The starting design is a 120-residue nanobody that sits against an archaeal GRAM domain-containing protein, touching it with all three CDR loops and a little framework. Every structure and outcome here is a computer's prediction, not a laboratory measurement.

Target: MAKEVQKDPVLGEIKGKMPLYKNGLDMSGDIILCEEGLIVRAEGNTLKVPFRYVQMLEKASDMPLGKVGVEFEAYDQMGEKHYFSFGMSEQHFKTLKKAIGK

Starting binder: DVQLVESGGGLVQAGGSLGLSCAASGTDFELGLFGWYRQAPGKQREMVATSDSGVPAYYADSAKGRFTISRDNAKNTVYLQMNSLKPEDTAVYYCNYLDLSSRDDAERYWGQGTQVTVSS

Structure prediction before any mutation:
């Protein structure tokens, strides 16, 4: 049975889903990695962010259980700048860094 | 250097139409986010519409169904077609370019603006 490919109408093929964490490893949102960008669901917002719109993605700290603290800044499609701070697995951070940094 | 020159503003009766143009130079026209913003007397500047290559246009609720942003890449020009104009659309309209070519150092540029006045 062929696997069905999920797509976002703006950002293309969905490649994966990366959970985000806040204080104490509670899940607080996610990032959906797409072919052409990210869908960021954090702090009550849902943003569609082409890769070019990402201004900052930096590790700010180490966290237990293979996670890292991350600082993220990006523009949305309306041209508004958003800043988020969250935890994510170190493996997901590295994947995200590669996807944005091309 | 980046320059944005708006044109097409003027006086129009309510219910009428007006087309605005923004000629861009010094930009990476296909890699930036262009937008039309407006500012009415005594109000904060607000987004009206945005356009980026390969991404659907985005509209403020006040513009949906009446205004259309478009672009001509060969002329490095962004347009705003405004239909069914109302007195509350009276404002100075600004072209905006957000240069996203540097991931660490985005810069925003504005034109001088063009006045649109809608009489009842």
């Amino acid at each position: 049975m062929a696997k069905e490919v999920q797509k976002d109408p703006v950002l293309g093929e969905i490649k994966g889903k990366m959970p985000l964490y806040k204080n104490g490893l509670d899940m607080s949102g996610d990032i959906i990695l797409c072919e052409e960008g990210l869908i960021v669901r954090a702090e009550g917002n849902t943003l569609k962010v082409p890769f070019r719109y990402v201004q900052m993605l930096e590790k700010a700290s180490d966290m237990p259980l293979g996670k890292v603290g991350v600082e993220f800044e990006a523009y949305d499609q309306m041209g508004e700048k958003h800043y988020f701070s969250f935890g994510m697995s170190e493996q997901h951070f590295k994947t995200l860094k590669k996807a944005i940094g091309k | 250097d980046v320059q944005l020159v708006e044109s097409g503003g003027g006086l129009v009766q309510a219910g009428g139409s007006l087309g605005l143009s923004c000629a861009a130079s010094g930009t990476d026209f296909e890699l930036g986010l262009f937008g039309w913003y407006r500012q009415a007397p005594g109000k904060q500047r607000e987004m009206v519409a945005t356009s980026d290559s390969g991404v659907p246009a985005y509209y403020a609720d006040s513009a949906k169904g009446r205004f259309t942003i478009s672009r001509d890449n060969a002329k490095n020009t962004v347009y705003l077609q405004m239909n069914s104009l109302k007195p509350e659309d009276t404002a100075v309209y600004y072209c905006n370019y957000l240069d996203l070519s540097s991931r660490d150092d985005a810069e925003r540029y504005w034109g001088q603006g063009t006045q649109v006045t809608v009489s009842s």

Numbering runs sequentially along each chain, and mutations are always in the binder. From CDR2, Asp52 forms a salt bridge with target Arg52 and a hydrogen bond with target Tyr53, while Thr50 and Tyr58 meet target Gln77 and Met78. From CDR3, Leu98, Leu100 and Ala106 gather around target Tyr75.

Problem: With leucine in place of Val55, asparagine in place of Tyr58, phenylalanine in place of Leu100 and asparagine in place of Asp105, is the variant predicted to bind worse?

Solution: No, better, and it becomes the best design so far. Leu55 settles against target Pro50 and Gln77, which valine only grazed. Asn58 adds a hydrogen bond to that glutamine's backbone. Phe100 keeps target Tyr53 and Tyr75 and also reaches target Arg52, neighbors that suit an aromatic ring. Position 105 stays peripheral. No single mutation can take the credit.

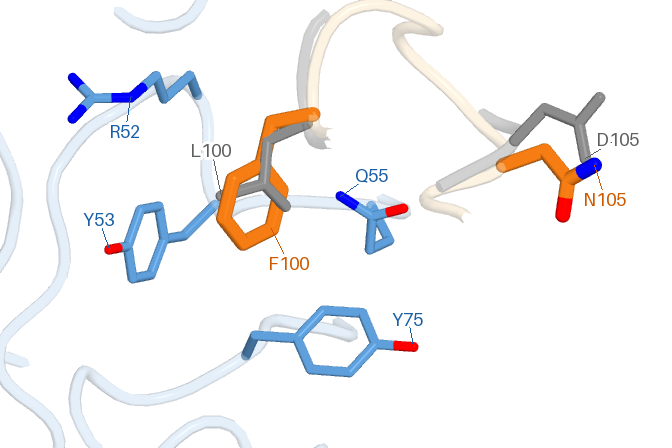
Phenylalanine in place of Leu100 and asparagine in place of Asp105, with old side chains gray, new ones orange, and target Arg52, Tyr53, Gln55 and Tyr75 blue. Throughout, dashed lines are the polar contacts of just the one model drawn; some don't hold up in repeat predictions, and the text doesn't count them.

Problem: Would threonine in place of Pro56, isoleucine in place of Asn58 and of Phe100, and threonine in place of Arg108 be a predicted upgrade?

Solution: No, a steep downgrade, with no reliable placement on the target. Pro56 touched target Val10, and Arg108 hydrogen-bonded to the backbone of target Gly79. These contacts, the asparagine's bond and the aromatic ring are all at stake together.

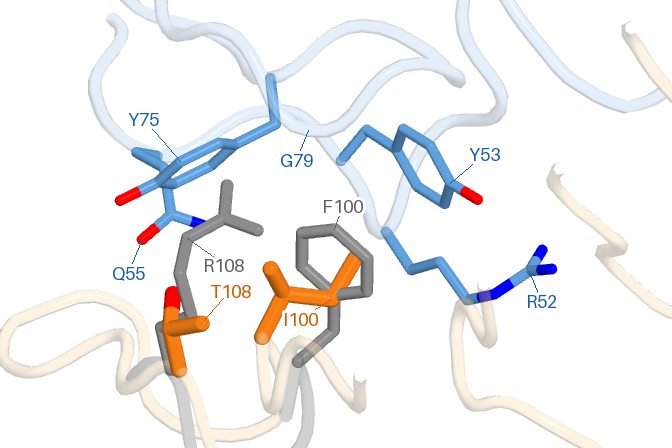
Isoleucine in place of Phe100 and threonine in place of Arg108, near target Arg52, Tyr53, Tyr75 and Gly79.

Problem: Does histidine in place of Leu33 compromise predicted binding relative to the best design so far?

Solution: Yes, it does. In CDR1, leucine rested against target Tyr53. Histidine hydrogen-bonds to it instead and touches target Gln77, while binder Leu55 gains contact with that tyrosine and Asn58 stops nestling against the glutamine. A polar bond may be a poor trade for nonpolar cover here.

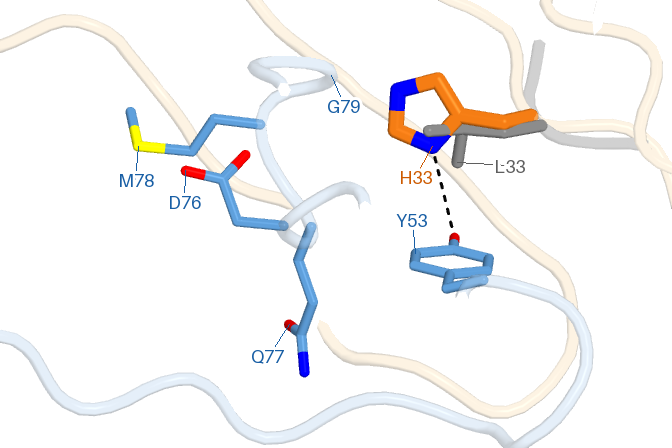
Histidine in place of Leu33, near target Tyr53 and Gln77.

Problem: Does valine in place of Arg108 impair modelled binding?

Solution: Yes, it is impaired. Valine's short hydrocarbon side chain cannot replace arginine's hydrogen bond to target Gly79 and merely brushes target Tyr75. Binder Leu33 picks up target Gln77, apparently too little compensation.

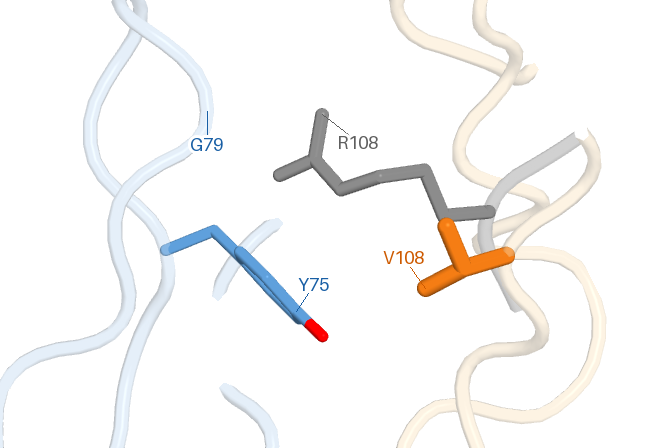
Valine in place of Arg108, near target Tyr75 and Gly79.

Problem: If we put isoleucine in place of Leu98, do we lose predicted affinity?

Solution: No, it stays about level. Isoleucine, equally large and nonpolar, keeps the contact with target Tyr75 and adds target Gly79. With no clear gain, Leu98 stays.

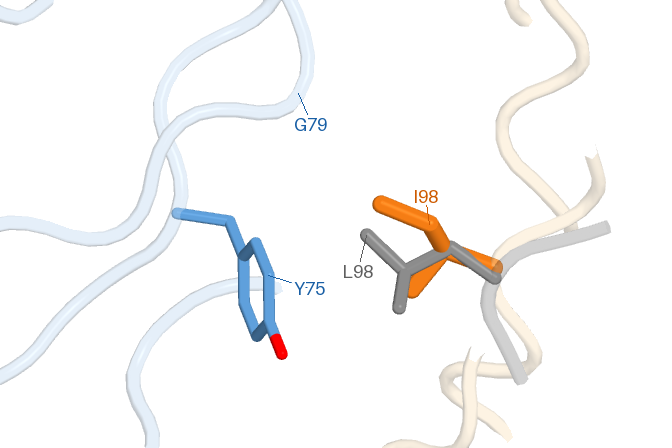
Isoleucine in place of Leu98, near target Tyr75 and Gly79.

Problem: Is the variant with tryptophan in place of Thr50 expected to bind worse?

Solution: Yes, far worse, and its position on the target is uncertain. Threonine hydrogen-bonded to the backbone of target Gln77 while lying against target Met78. That close fit probably leaves little room for a double ring.

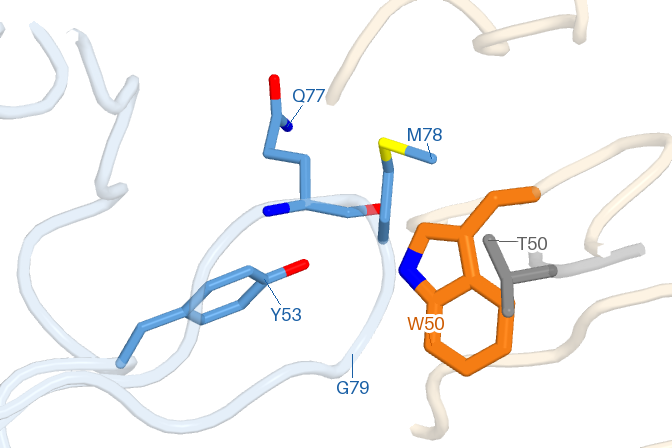
Tryptophan in place of Thr50, near target Tyr53, Gln77 and Met78.

Problem: Suppose we put valine in place of Asn58, tryptophan in place of Leu98, valine in place of Ala106 and lysine in place of Arg108. Is that a predicted upgrade?

Solution: No, a large downgrade, without a trustworthy docked arrangement. Valine lacks the amide that could bond to target Gln77, and positions 98 and 106 both grow beside target Tyr75. Crowding is plausible, but the causes cannot be separated.

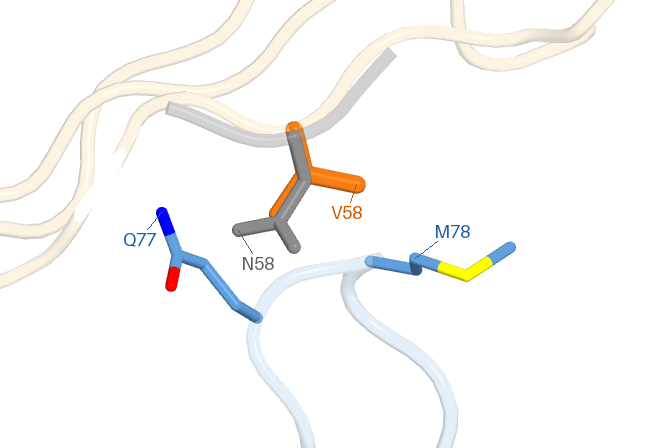
Valine in place of Asn58, near target Gln77 and Met78.

Problem: Do aspartate in place of Leu31, valine in place of Leu33, tyrosine in place of Thr50 and histidine in place of Asp104 compromise predicted binding?

Solution: Yes, severely. Tyr50 bonds to target Tyr53 and spreads across target Gln77, Met78 and Gly79, but loses threonine's bond to the glutamine's backbone. Val33 only skims the target's Tyr53. Asp31 keeps a backbone bond to target Arg52, and position 104 remains marginal. Wider contact need not mean a better fit.

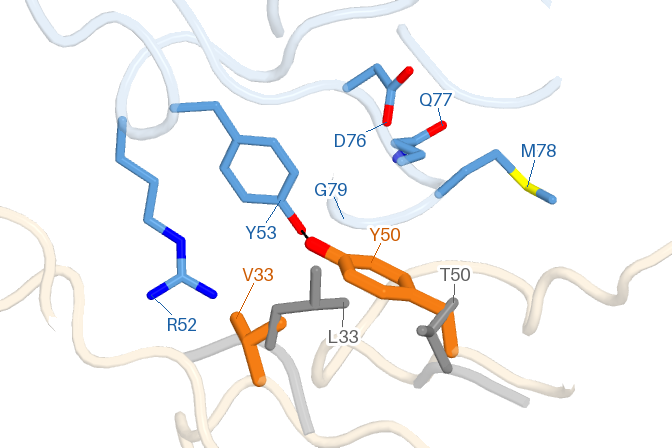
Tyrosine in place of Thr50 and valine in place of Leu33, near target Arg52, Tyr53, Gln77 and Met78.

Problem: Do methionine in place of Leu55, phenylalanine in place of Asn58, leucine in place of Phe100 and aspartate in place of Asn105 impair modelled binding?

Solution: Yes, it suffers. Met55 adds target Val10, but Phe58 loses target Gln77, hydrogen bond included, and Leu100 no longer reaches target Arg52. Asp105 stays at the edge. The losses at 58 and 100 are the likeliest explanation, though neither is isolated.

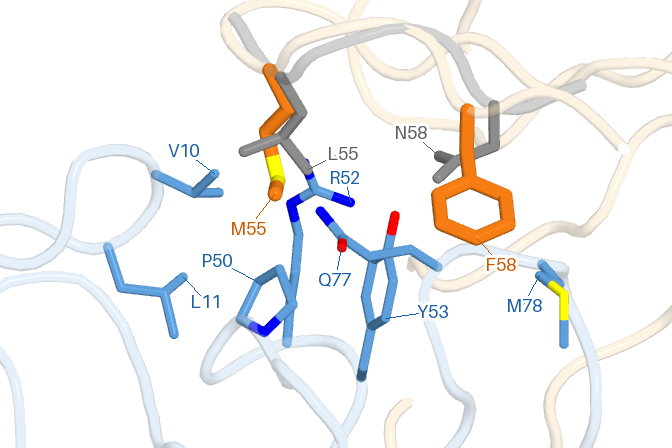
Methionine in place of Leu55 and phenylalanine in place of Asn58, near target Val10, Pro50, Gln77 and Met78.

Problem: With arginine in place of Thr50, do we lose predicted affinity?

Solution: Yes, it falls sharply, and no dependable complex emerges. Arginine can donate hydrogen bonds, but it is long and charged. As with tryptophan and tyrosine, it may simply be too big for threonine's spot beside target Gln77 and Met78.

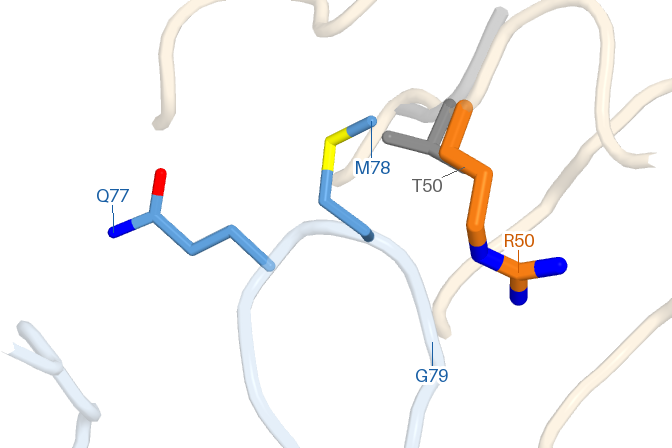
Arginine in place of Thr50, near target Gln77, Met78 and Gly79.

Problem: Is the variant with tyrosine in place of Leu31 predicted to bind worse?

Solution: No, about equally. Leucine's backbone bonded to target Arg52, whereas tyrosine makes no consistent contact. This part of CDR1 seems to contribute little, and Leu31 is retained.

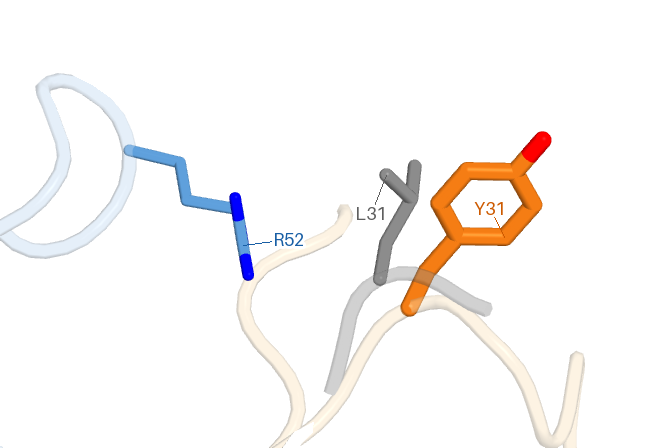
Tyrosine in place of Leu31, near target Arg52.

Problem: Would lysine in place of Arg103 be an upgrade for predicted binding?

Solution: No, more of a wash. Arginine hydrogen-bonded to the backbone of target Gly101, while lysine keeps the positive charge but only grazes target Lys102. That bond appears dispensable, though Arg103 stays.

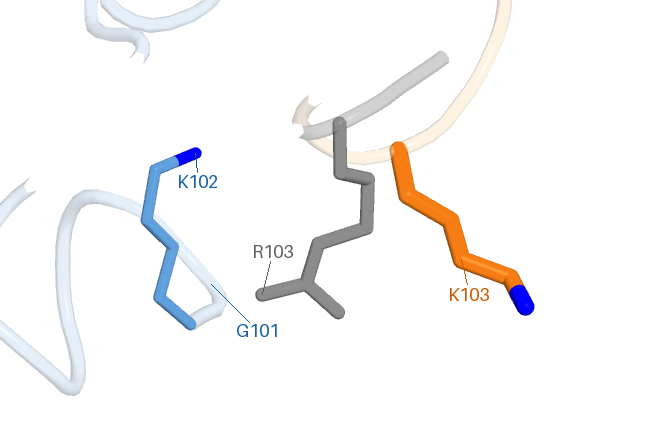
Lysine in place of Arg103, near target Gly101 and Lys102.

Problem: Does tyrosine in place of Leu98 compromise computed binding?

Solution: Yes, badly, leaving the binder without a convincing placement. Leucine lay against target Tyr75. Aromatic rings often pair well, but this site probably lacks room for a larger, rigid side chain.

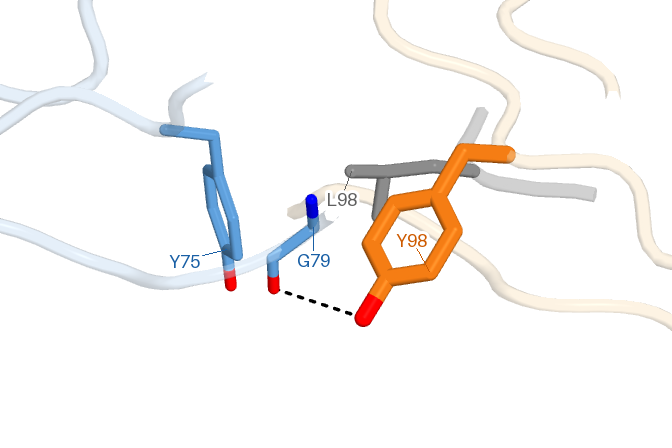
Tyrosine in place of Leu98, near target Tyr75 and Gly79.

Problem: Does asparagine in place of Ser102 impair predicted binding?

Solution: No, it improves it, and this variant becomes the best design so far. Neither residue touches the target consistently, so direct contacts do not explain the gain. An effect on the shape of CDR3 is possible.

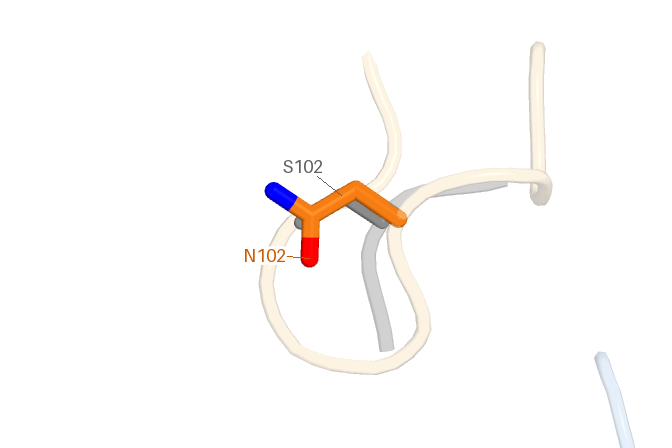
Asparagine in place of Ser102, with no target residue close enough to draw.

Problem: With valine in place of Leu33, glutamate in place of Asp52, glutamine in place of Phe100 and tyrosine in place of Arg108, do we lose predicted affinity?

Solution: Yes, a great deal, and the binding arrangement becomes uncertain. The original residues at 33, 52 and 100 all engaged target Tyr53, and Arg108 held target Gly79. Glutamate keeps the charge, but its extra length may misalign the salt bridge to target Arg52. Any of these could matter.

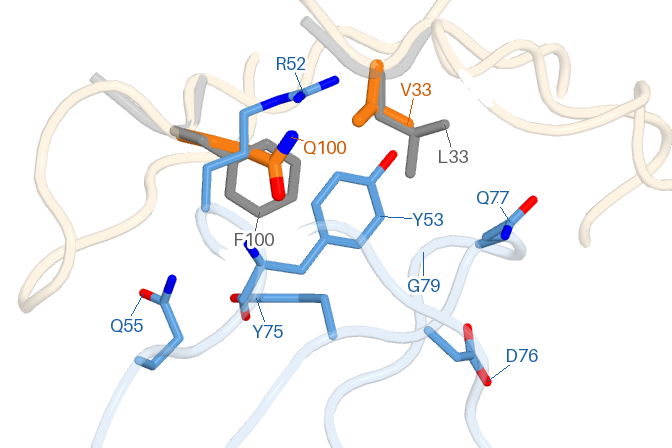
Glutamine in place of Phe100 and valine in place of Leu33, laid onto the earlier design's pose near target Arg52, Tyr53 and Tyr75.

Problem: Now that the binder carries Asn102, is tyrosine in place of Leu98 expected to make it bind worse?

Solution: Yes, far worse, again with no credible placement. The change elsewhere in CDR3 apparently does nothing to accommodate tyrosine beside target Tyr75.

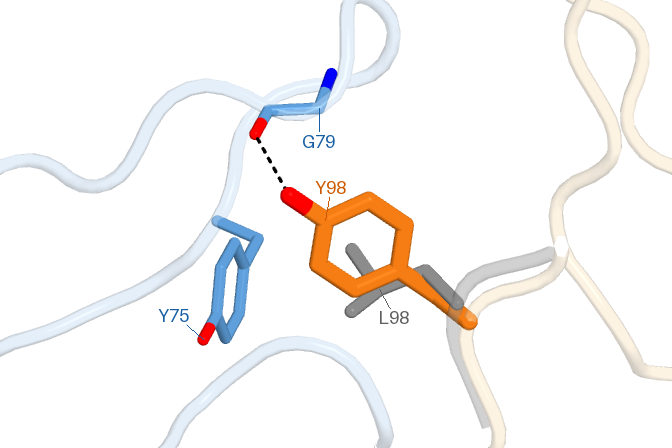
Tyrosine in place of Leu98 in the Asn102 design, near target Tyr75 and Gly79.

Problem: Suppose we put phenylalanine in place of Leu98. Is that a predicted upgrade?

Solution: No, a major downgrade. The ring still meets target Tyr75, but other contacts shift. Binder Leu33 gains target Gln77 as Asn58 stops resting on it, Leu55 reaches target Val10, and framework Tyr37 bonds to the backbone of target Met78. Since phenylalanine has no hydroxyl, ring bulk is the likelier trouble at 98.

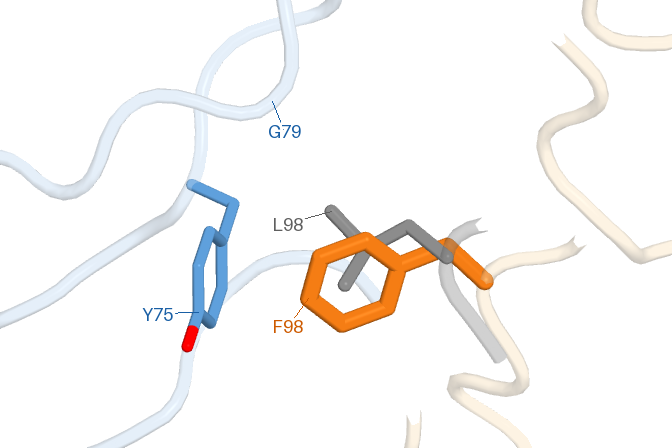
Phenylalanine in place of Leu98, near target Tyr75 and Gly79.

Problem: Do leucine in place of Asp52, tyrosine in place of Leu55, leucine in place of Phe100 and proline in place of Ala106 compromise predicted binding?

Solution: Yes, heavily, and the complex cannot be modelled reliably. Leu52 cannot form the salt bridge with target Arg52, and proline lacks the backbone NH that Ala106 may use to bond to target Gln55. Position 55 also grows and 100 loses its ring, so no one cause stands out.

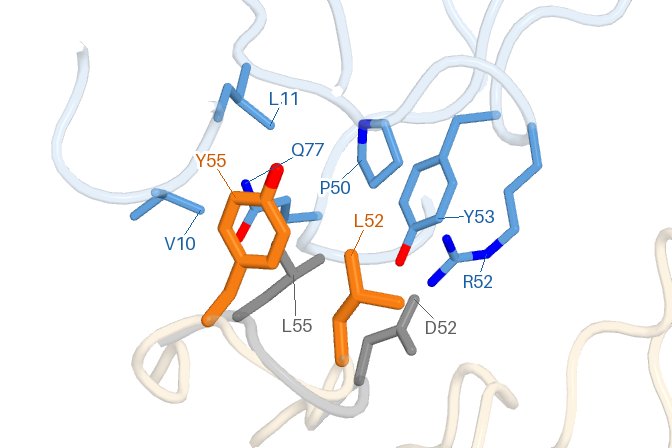
Tyrosine in place of Leu55 and leucine in place of Asp52, laid onto the earlier design's pose near target Pro50, Arg52, Tyr53 and Gln77.

The best design overall carries Leu55, Asn58, Phe100, Asn102 and Asn105. It is predicted to bind far better than the start, with moderate confidence in its interface.

Final binder: DVQLVESGGGLVQAGGSLGLSCAASGTDFELGLFGWYRQAPGKQREMVATSDSGLPANYADSAKGRFTISRDNAKNTVYLQMNSLKPEDTAVYYCNYLDFSNRDNAERYWGQGTQVTVSS

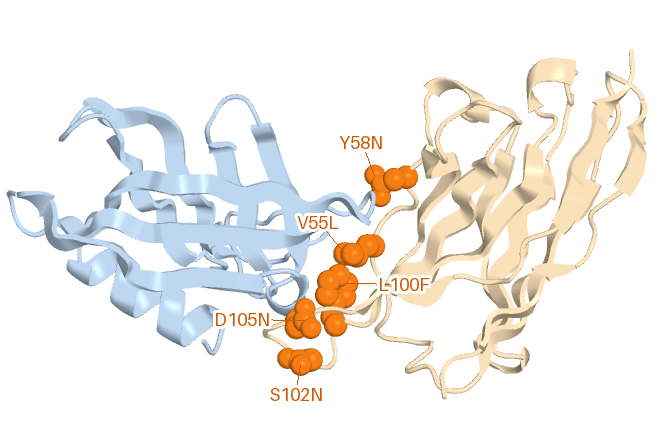
The whole final complex, with the target pale blue, the binder pale orange and side chains that differ from the start as orange spheres.

In this model, binder Arg103 bonds to the backbone of target Phe51 and Ile100, and Asp104 forms a salt bridge with target Lys102. Asn58 still touches target Gln77 and Met78, but without its earlier hydrogen bond.

For this target, the predictions favor a compact aliphatic side chain at binder position 98 against target Tyr75, and small, polar Thr50 beside target Gln77 and Met78. They also favor nonpolar Leu33 against target Tyr53, a long hydrogen-bond donor such as Arg108 reaching target Gly79, and Asn102 for reasons unclear. Acidic Asp52, nonpolar Leu55, polar Asn58, aromatic Phe100 and small Ala106 complete the interface, though they change only in combinations. Positions 31 and 103 look more forgiving. Above all, the predictions argue against aromatic rings at 98 and large side chains at 50, even when these make new contacts.